Scientist: The target is restriction endonuclease subunit S from Pleurocapsales, possibly a single domain of it: MGIPSEIQYIIERLNIELDYIQEQTQHGLGILKPLLNRFPNNNLLVQFYGYLNNSLFVVDVYKRRIQIIIELLQQENLSSEEIQATGEELSNLQGKTIESKIGLENIIQRLEALL

The starting antibody Fv, numbered sequentially along each chain, with H: marking heavy residues, L: light residues and no prefix the target's, is: VH: EVQLVESGGGLIQPGGSLRLSCVVSGFTFGFFPMSWIRQAPGKGLEWVSVIGNGDLYAYADSVKGRFTISRDSSQNTLYLQMNSLRAEDTAVYYCARNFGQLDAWGQGTLVTVSS VL: DIQMTQSPSPLSASVGDRVTITCQASQDIRTDLNWYQQKPGKAPKLLIHDASSLAAGVPSRFSGSGSGTDFTFTISSLQPEDIATYYCQQGYSSPYTFGGGTKVEIK

Modelled complex:
């Protein structure tokens, strides 16, 4: 008995999106950190710094929640209610991940425009 | 300038409750993850909890279910509600900006849990 | 949980000495390793982030290196004001664990 195929598909897509968010956030920080060293009191740059750090935190939290779900689903004798609850949590994480990605892409575009 | 000021520490009996506050200034509070770190007398640093944007949070296993991190952006204040306190919760509690790279710290507030 | 093992635990050195502190993670944390200085009765201060990047205003005698599981913090020439306890901390995954600390004292 393994992880249900529909749940495994969601997990795989989530990991792809979270890896993208992490990569793009690191790219944004690469642009931002030199600018902050030159303009440490610029309110917009400080706000972007906060947003990018929050994106790294989002990736960490969501990856850990996914790992907890994977470990739960590898147990035997799970009820159908327990399996349904994990699917609902993953679907919620998908929506929040897409929301974070859209906000992040906006910030990256604005940072790239400063180059 | 960035400032973080903790308060709410004191002497409490085991099983009691305290709420710590951290008032921040000098940056836009709501854009950053915010953390609590503690240090038992004569001991090392222990990460306790972090809160990010959008009600994202994480807790150390030792406090999970007993402590609640929250914030009020209108008052620039981070909170730690501590319930069911134990002797091993005795520590100086620091608030800090960010989650991994703790780049600004408060002065700490002492919590003593003793009969 | 990622355990962080720091050595040496106490360290005595003379002014002007090169001081080296090591930190080992129980799993690969890439370069998500930070170093803090804490003086008695004070809050910790971030010195180095991402294994090797100096925080703003930190003197150049402080340096860090490493990746993966093995990390090194160096004070190239110990000054009297460097008497403190130094902590490593991983920022890779919650809980964001600290090493046990290294107290640096003058002989």
């Amino acid at each position: 008995m393994g992880i249900p195929s529909e749940i495994q598909y969601i997990i795989e897509r989530l990991n792809i999106e979270l890896d993208y968010i992490q990569e793009q956030t690191q790219h944004g920080l690469g642009i931002l950190k030199p600018l902050l060293n030159r303009f440490p009191n610029n309110n917009l740059l400080v706000q972007f710094y906060g947003y990018l750090n929050n994106s790294l935190f989002v990736v960490d939290v969501y990856k850990r929640r996914i790992q907890i779900i994977i470990e739960l689903l590898q147990q035997e004798n799970l009820s159908s209610e327990e399996i349904q609850a994990t699917g609902e949590e993953l679907s919620n994480l998908q929506g929040k991940t897409i929301e974070s990605k859209i906000g992040l892409e906006n910030i990256i575009q604005r940072l790239e425009a400063l180059l | 300038e960035v400032q973080l000021v903790e308060s709410g520490g004191g002497l409490i009996q085991p099983g009691g409750s305290l709420r710590l506050s951290c008032v921040v200034s000098g940056f836009t509070f709501g854009f950053f993850p915010m953390s609590w770190i503690r240090q038992a007398p004569g001991k090392g640093l222990e990460w306790v909890s972090v809160i990010g944007n959008g009600d994202l949070y994480a807790y150390a296993d030792s406090v999970k279910g007993r402590f609640t991190i929250s914030r009020d952006s209108s008052q620039n204040t981070l909170y730690l509600q501590m319930n069911s306190l134990r002797a091993e919760d005795t520590a100086v509690y620091y608030c800090a900006r960010n989650f991994g790279q703790l780049d600004a710290w408060g002065q700490g507030t002492l919590v003593t849990v003793s009969s | 949980d990622i355990q962080m093992t720091q050595s040496p635990s106490p360290l005595s050195a003379s002014v002007g000495d090169r001081v080296t502190i090591t930190c080992q993670a129980s799993q690969d944390i890439r370069t998500d390793l930070n170093w803090y200085q804490q003086k008695p009765g004070k809050a910790p201060k971030l010195l180095i982030h991402d294994a090797s990047s100096l925080a703003a205003g930190v003197p150049s005698r402080f340096s860090g290196s490493g990746s993966g599981t093995d990390f090194t913090f160096t004070i190239s020439s110990l000054q009297p004001e460097d008497i403190a306890t130094y902590y490593c901390q991983q920022g890779y995954s919650s809980p964001y664990t600290f090493g046990g600390g290294t107290k640096v004292e003058i002989k």

Colleague: All structures and outcomes here come from comparing computed models of the complex, not from measurement.

Scientist: What does H:F99S/L:Y92H do to the starting design?

Colleague: Predicted binding is improved, and this variant becomes the template. In CDR-H3, H:F99 rests against L56 and F57, whereas serine keeps only F57. In CDR-L3, L:Y92 grazes D60 and histidine makes no lasting contact. Meanwhile H:L56 reaches V61 and H:A58 meets F57. Removing bulk may let CDR-H2 settle onto this hydrophobic patch, though neither edit is tested alone.

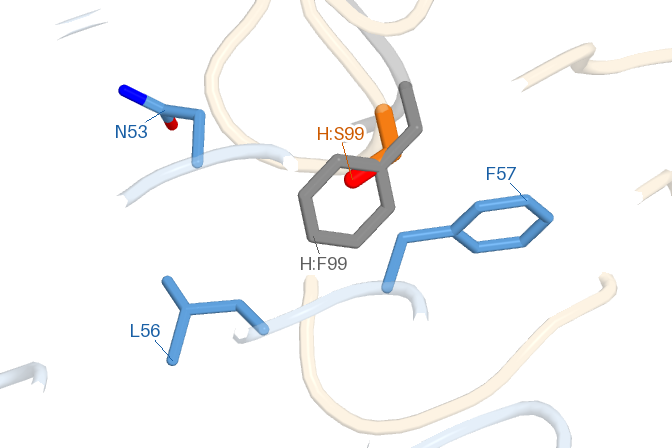
H:F99S beside N53, L56 and F57, with the old side chain gray, the new one orange and target residues blue. Here and below, any dashes link polar atoms that lie close in one sampled model; the discussion ignores those that don't recur across predictions.

Scientist: How about H:G52N/H:R97S?

Colleague: That is expected to be a much weaker binder, with no reliable placement on the target. In the template, H:G52 in CDR-H2 brushes N54 and F57, and H:R97 in CDR-H3 brushes Y49. Such light contacts don't explain so large a loss. The template stays.

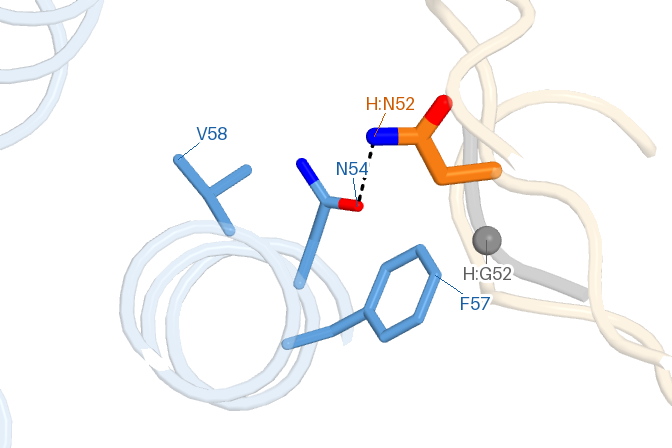
H:G52N with N54, F57 and V58.

Scientist: And H:F32K/H:G52R/L:D50N?

Colleague: These edits are expected to hurt badly, and again the binding position is uncertain. H:F32 in CDR-H1 normally lies against V46, Y49 and G50, a largely nonpolar surface that probably suits a ring better than a charged lysine. Arginine puts a long side chain where H:G52 has none, and neutralizing L:D50 in CDR-L2 rules out its salt bridge to K33. Any of these could contribute, and none is kept.

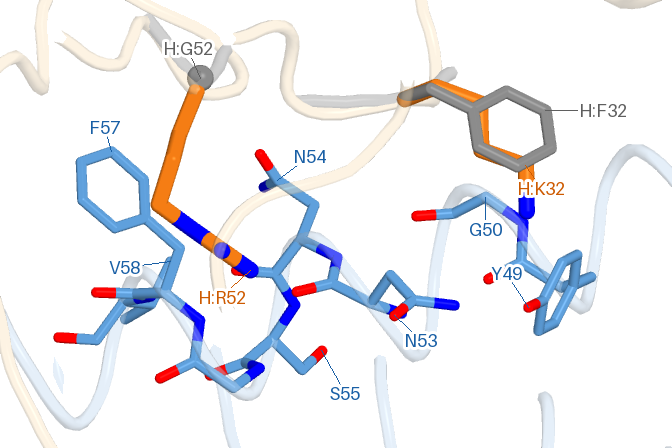
H:F32K and H:G52R, laid onto the template's pose, near Y49, G50, N53, N54 and F57.

Scientist: What happens with H:P33V/H:L56A/L:S94Y?

Colleague: This variant is expected to be a stronger binder and takes over as the template. The antibody shifts on the target. H:P33 contacts N53 and N54, while valine contacts N54 and F57. Alanine at H:56 still covers F57, V58 and V61. L:S94 loses its hydrogen bonds to D60 and R64 as the tyrosine leans on F57 instead. Elsewhere, H:T28 trades its bond to N43 for bonds to Q47, and H:F31 moves from G50 to Y51. Enclosing the F57 ring in nonpolar groups plausibly outweighs the lost polar contacts.

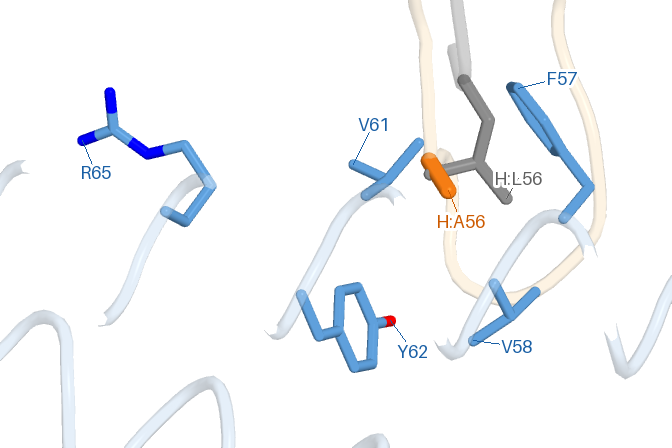
H:L56A with F57, V58, V61, Y62 and R65.

Scientist: Where does H:G52N/H:Q101K/L:Y94E leave us?

Colleague: With reduced predicted binding, so the template stands. There are new contacts: H:N52 hydrogen-bonds to N54 and presses on F57, H:K101 lies against Y49, which the glutamine only skims, and L:D50 bonds to Y49. But glutamate at L:94 gives up F57 and hardly reaches D60 or R64. H:N53 also loses its backbone bond and packing with N54, and H:A56 loses V58. The added asparagine may be displacing its neighbors.

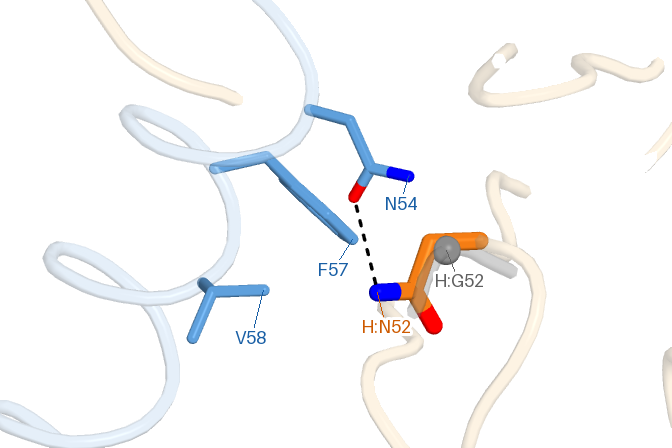
H:G52N next to N54, F57 and V58.

Scientist: What is the prediction for H:F27V/H:Y57G/L:Y94H?

Colleague: A far weaker binder is expected, in a shifted pose, and we keep the template. None of the new residues holds a steady contact. L:Y94 loses its packing on F57, H:T28 its backbone bond to Q47, and H:F31 its contact with I107. H:F27 only grazes Q47, and H:Y57 only grazes F57 and V61, so these rings may matter more for supporting their loops.

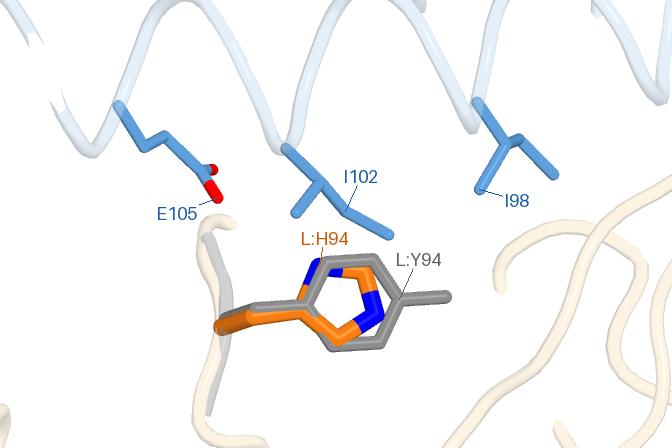
L:Y94H, with the template laid onto the new pose, and target residues I98, I102 and E105.

Scientist: Suppose we take H:N53H/H:R97Y.

Colleague: Predicted binding is sharply reduced, and neither edit is carried forward. H:N53 in CDR-H2 packs and hydrogen-bonds with N54. Histidine keeps the backbone bond, loses the side-chain one, and adds Y51, V58 and a bond to S100. Tyrosine at H:97 loses the arginine's faint contact with V46, while H:L102 gains V46 and L:Y94 gains R64. The contacts don't account for the drop. H:R97 is also replaced in an earlier poor variant, so it may help shape CDR-H3.

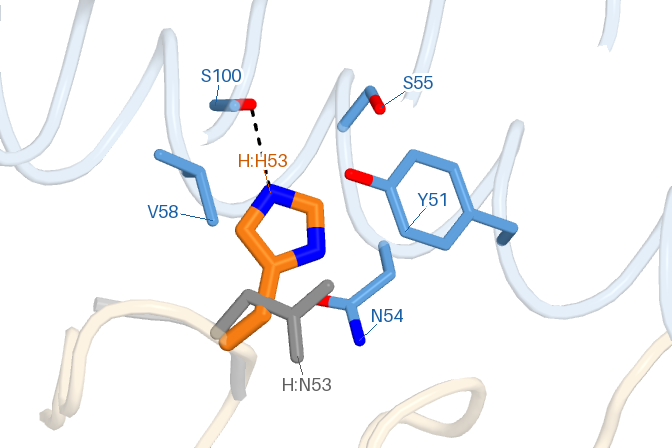
H:N53H among Y51, N54, S55, V58 and S100.

Scientist: What about H:T28I/H:F31V, both in CDR-H1?

Colleague: The pair is expected to hurt, so the template is retained. Isoleucine keeps the backbone bond to Q47 and packs there, but it lacks threonine's hydroxyl for the side-chain bond. Valine at H:31 still meets Q47, Y51 and N54 and adds G50, yet loses I107 and the backbone-to-backbone bond with Y51. It seems too short to stand in for the ring, and a new backbone bond from H:N98 to N53 doesn't rescue the variant.

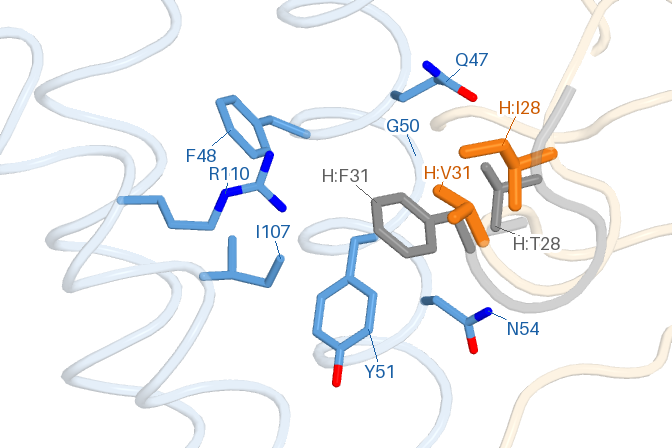
H:F31V and H:T28I with Q47, G50, Y51, N54 and I107.

Scientist: Does H:G30L/H:S99G change anything?

Colleague: Predicted binding is essentially unchanged, and so is the template. H:G30 just touches N54, and with leucine the backbone there hydrogen-bonds to it. Serine and glycine at H:99 both only skim Y49, G50 and N53, which suggests that the serine hydroxyl contributes little.

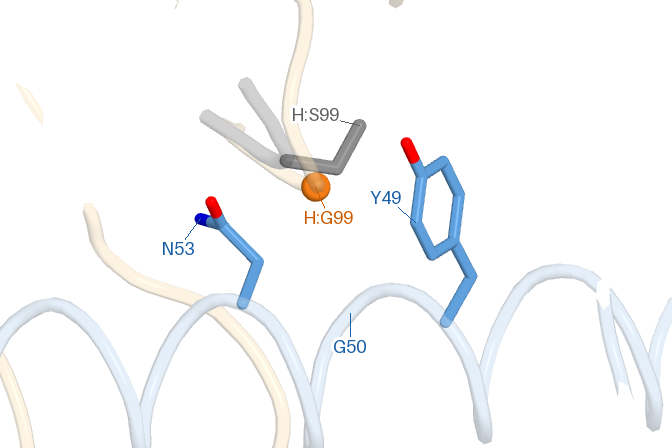
H:S99G beside Y49, G50 and N53.

Scientist: How does H:F32S/H:V33I/H:G52N fare?

Colleague: It is expected to bind much more weakly, has no dependable pose, and is set aside. Serine removes the ring that covers V46, Q47 and G50. Isoleucine enlarges H:V33 where it meets N54 and F57, and asparagine adds bulk by those same residues. Both variants that replace H:F32 lose their pose, but both also alter H:G52, so the causes can't be separated.

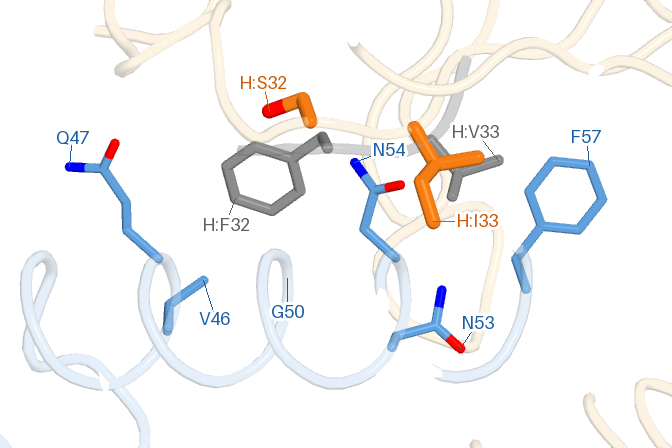
H:V33I and H:F32S, laid onto the template's pose, with V46, Q47, G50, N54 and F57.

Scientist: And H:A58L/H:N98D/L:S53T?

Colleague: These edits are expected to help, giving a new template. H:A58 in CDR-H2 scarcely reaches F57, but leucine extends across F57, V61 and R64, and L:Y94 gains a backbone hydrogen bond to R64. H:98 only brushes N53 as either residue, and L:53 has no stable contact before or after. Leucine filling out the hydrophobic patch is the likeliest explanation, though it isn't isolated.

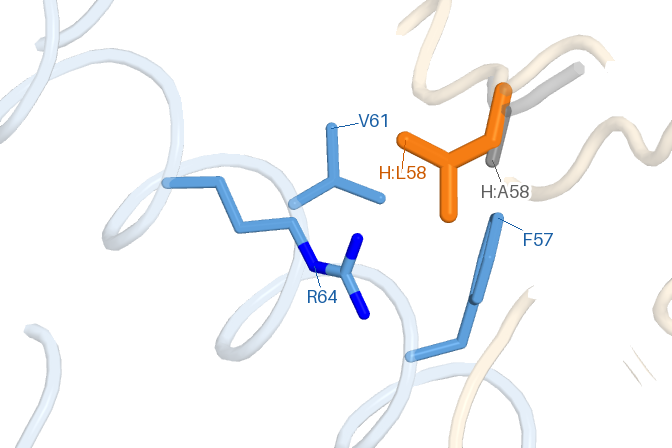
H:A58L with F57, V61 and R64.

Scientist: What comes of H:F31L/H:L58I/H:G100L?

Colleague: A weaker binder is expected, so we stay with the template. Leucine at H:31 keeps Q47, Y51 and the bond to N54, but loses F48, I107 and the backbone bond with Y51. Isoleucine at H:58 meets the same residues as leucine. H:L100 in CDR-H3 packs against Y49 and N53, where glycine only grazes N53. As with valine, the losses at H:31 suggest that an aliphatic side chain can't match the ring's reach.

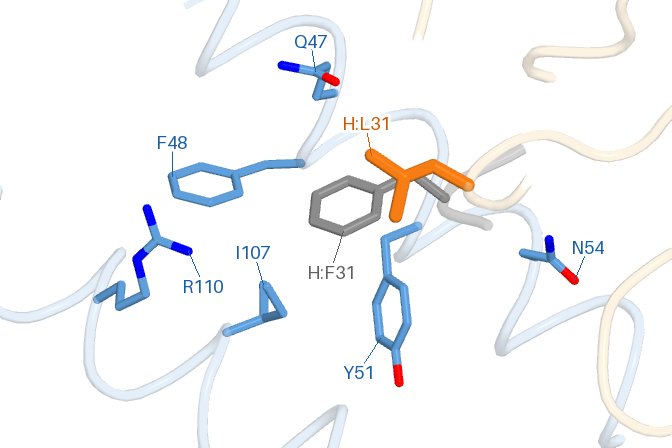
H:F31L among Q47, F48, Y51, N54 and I107.

Scientist: How does H:T28I/H:A56L/H:Y57R compare?

Colleague: Predicted binding is reduced, and the template holds. H:I28 again swaps the side-chain bond to Q47 for packing. Leucine at H:56 adds Y62 to alanine's contacts, while arginine at H:57 keeps a faint touch on F57 and loses V61. Nearby, H:G54 loses its backbone bond to Y62 and H:D55 its salt bridge to K96. The CDR-H2 edits may nudge the loop away from those polar partners.

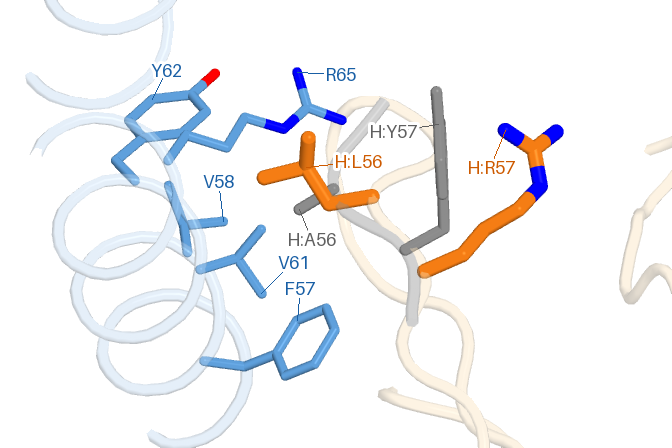
H:A56L and H:Y57R with F57, V58, V61, Y62 and R65.

Scientist: What does H:G26A/H:G54M/H:G100R give?

Colleague: About the same predicted binding, so the edits aren't adopted. Methionine at H:54 preserves glycine's backbone bond to Y62 and adds packing with V58, K96, E99 and S100. H:26 still just touches N43, and H:100 just touches N53. There appears to be room for side chains here, but the extra contact brings no net gain.

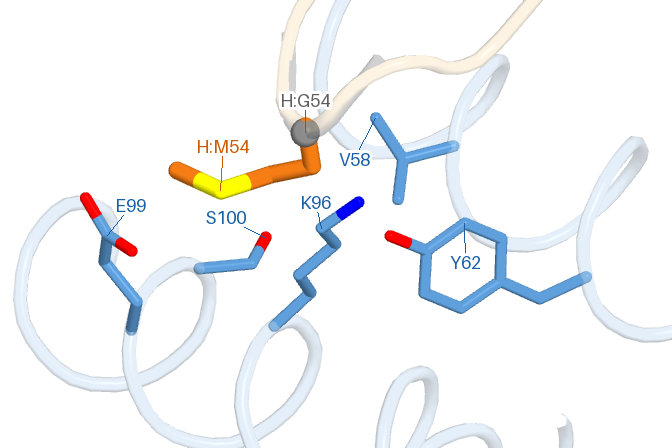
H:G54M with V58, Y62, K96, E99 and S100.

Scientist: And H:V33L/L:R30S/L:P95L?

Colleague: Predicted binding hardly moves, and the template remains. Leucine at H:33 meets N54 and F57 just as valine does. L:30 stays clear of the target, and leucine at L:95 adds only a graze of R64. H:F32 gains a backbone bond to N54 while H:N53 loses its side-chain bond there, and L:Y94 exchanges its bond to R64 for a bond to N53 and packing on D60. These trades seem to cancel.

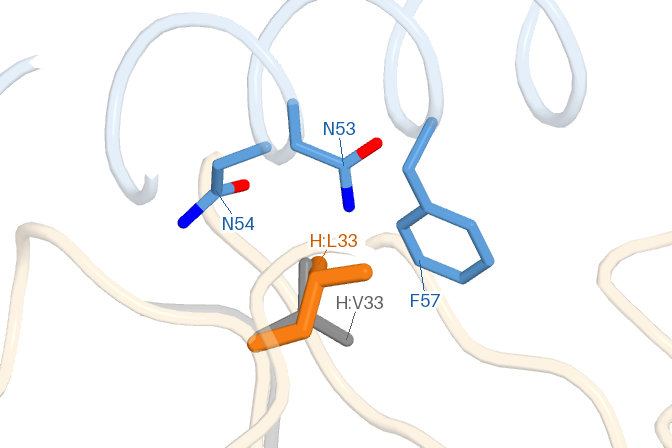
H:V33L beside N53, N54 and F57.

Scientist: Which design is best overall?

Colleague: The template carrying H:P33V/H:L56A/H:A58L/H:N98D/H:F99S/L:S53T/L:Y92H/L:S94Y. It is expected to be a much stronger binder than the start, and its modelled interface is confident. Its sequence is: VH: EVQLVESGGGLIQPGGSLRLSCVVSGFTFGFFVMSWIRQAPGKGLEWVSVIGNGDAYLYADSVKGRFTISRDSSQNTLYLQMNSLRAEDTAVYYCARDSGQLDAWGQGTLVTVSS VL: DIQMTQSPSPLSASVGDRVTITCQASQDIRTDLNWYQQKPGKAPKLLIHDASTLAAGVPSRFSGSGSGTDFTFTISSLQPEDIATYYCQQGHSYPYTFGGGTKVEIK

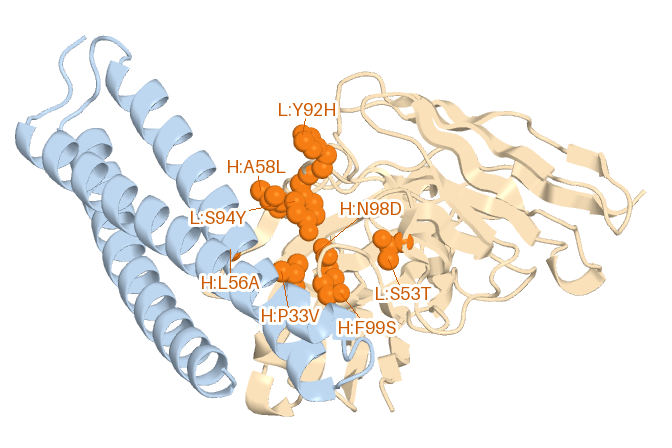
The whole final complex, with the target pale blue, the binder pale orange and side chains that differ from the start as orange spheres.

Scientist: So what does this target want from a binder?

Colleague: The predictions favor a helical face gripped mainly by CDR-H1 and CDR-H2. Around F57, V58 and V61 they favor nonpolar side chains of suitable size: valine or leucine at H:33, valine at H:50, alanine at H:56, leucine at H:58 and tyrosine at L:94. Further along, they favor aromatic rings, with H:F31 against F48, Y51 and I107, and H:F32 over V46, Q47 and G50. Polar anchors complete the fit: H:T28 to Q47, H:N53 to N54, the H:54 backbone to Y62 and H:D55 to K96. H:99 can be small.

They disfavor shrinking either CDR-H1 ring, putting isoleucine at H:28, adding a side chain at H:G52, or replacing H:R97, H:Y57 or L:Y94. Since edits always come in groups, each of these preferences is an inference. Above all, the predictions favor keeping the existing anchors over adding contacts that displace them.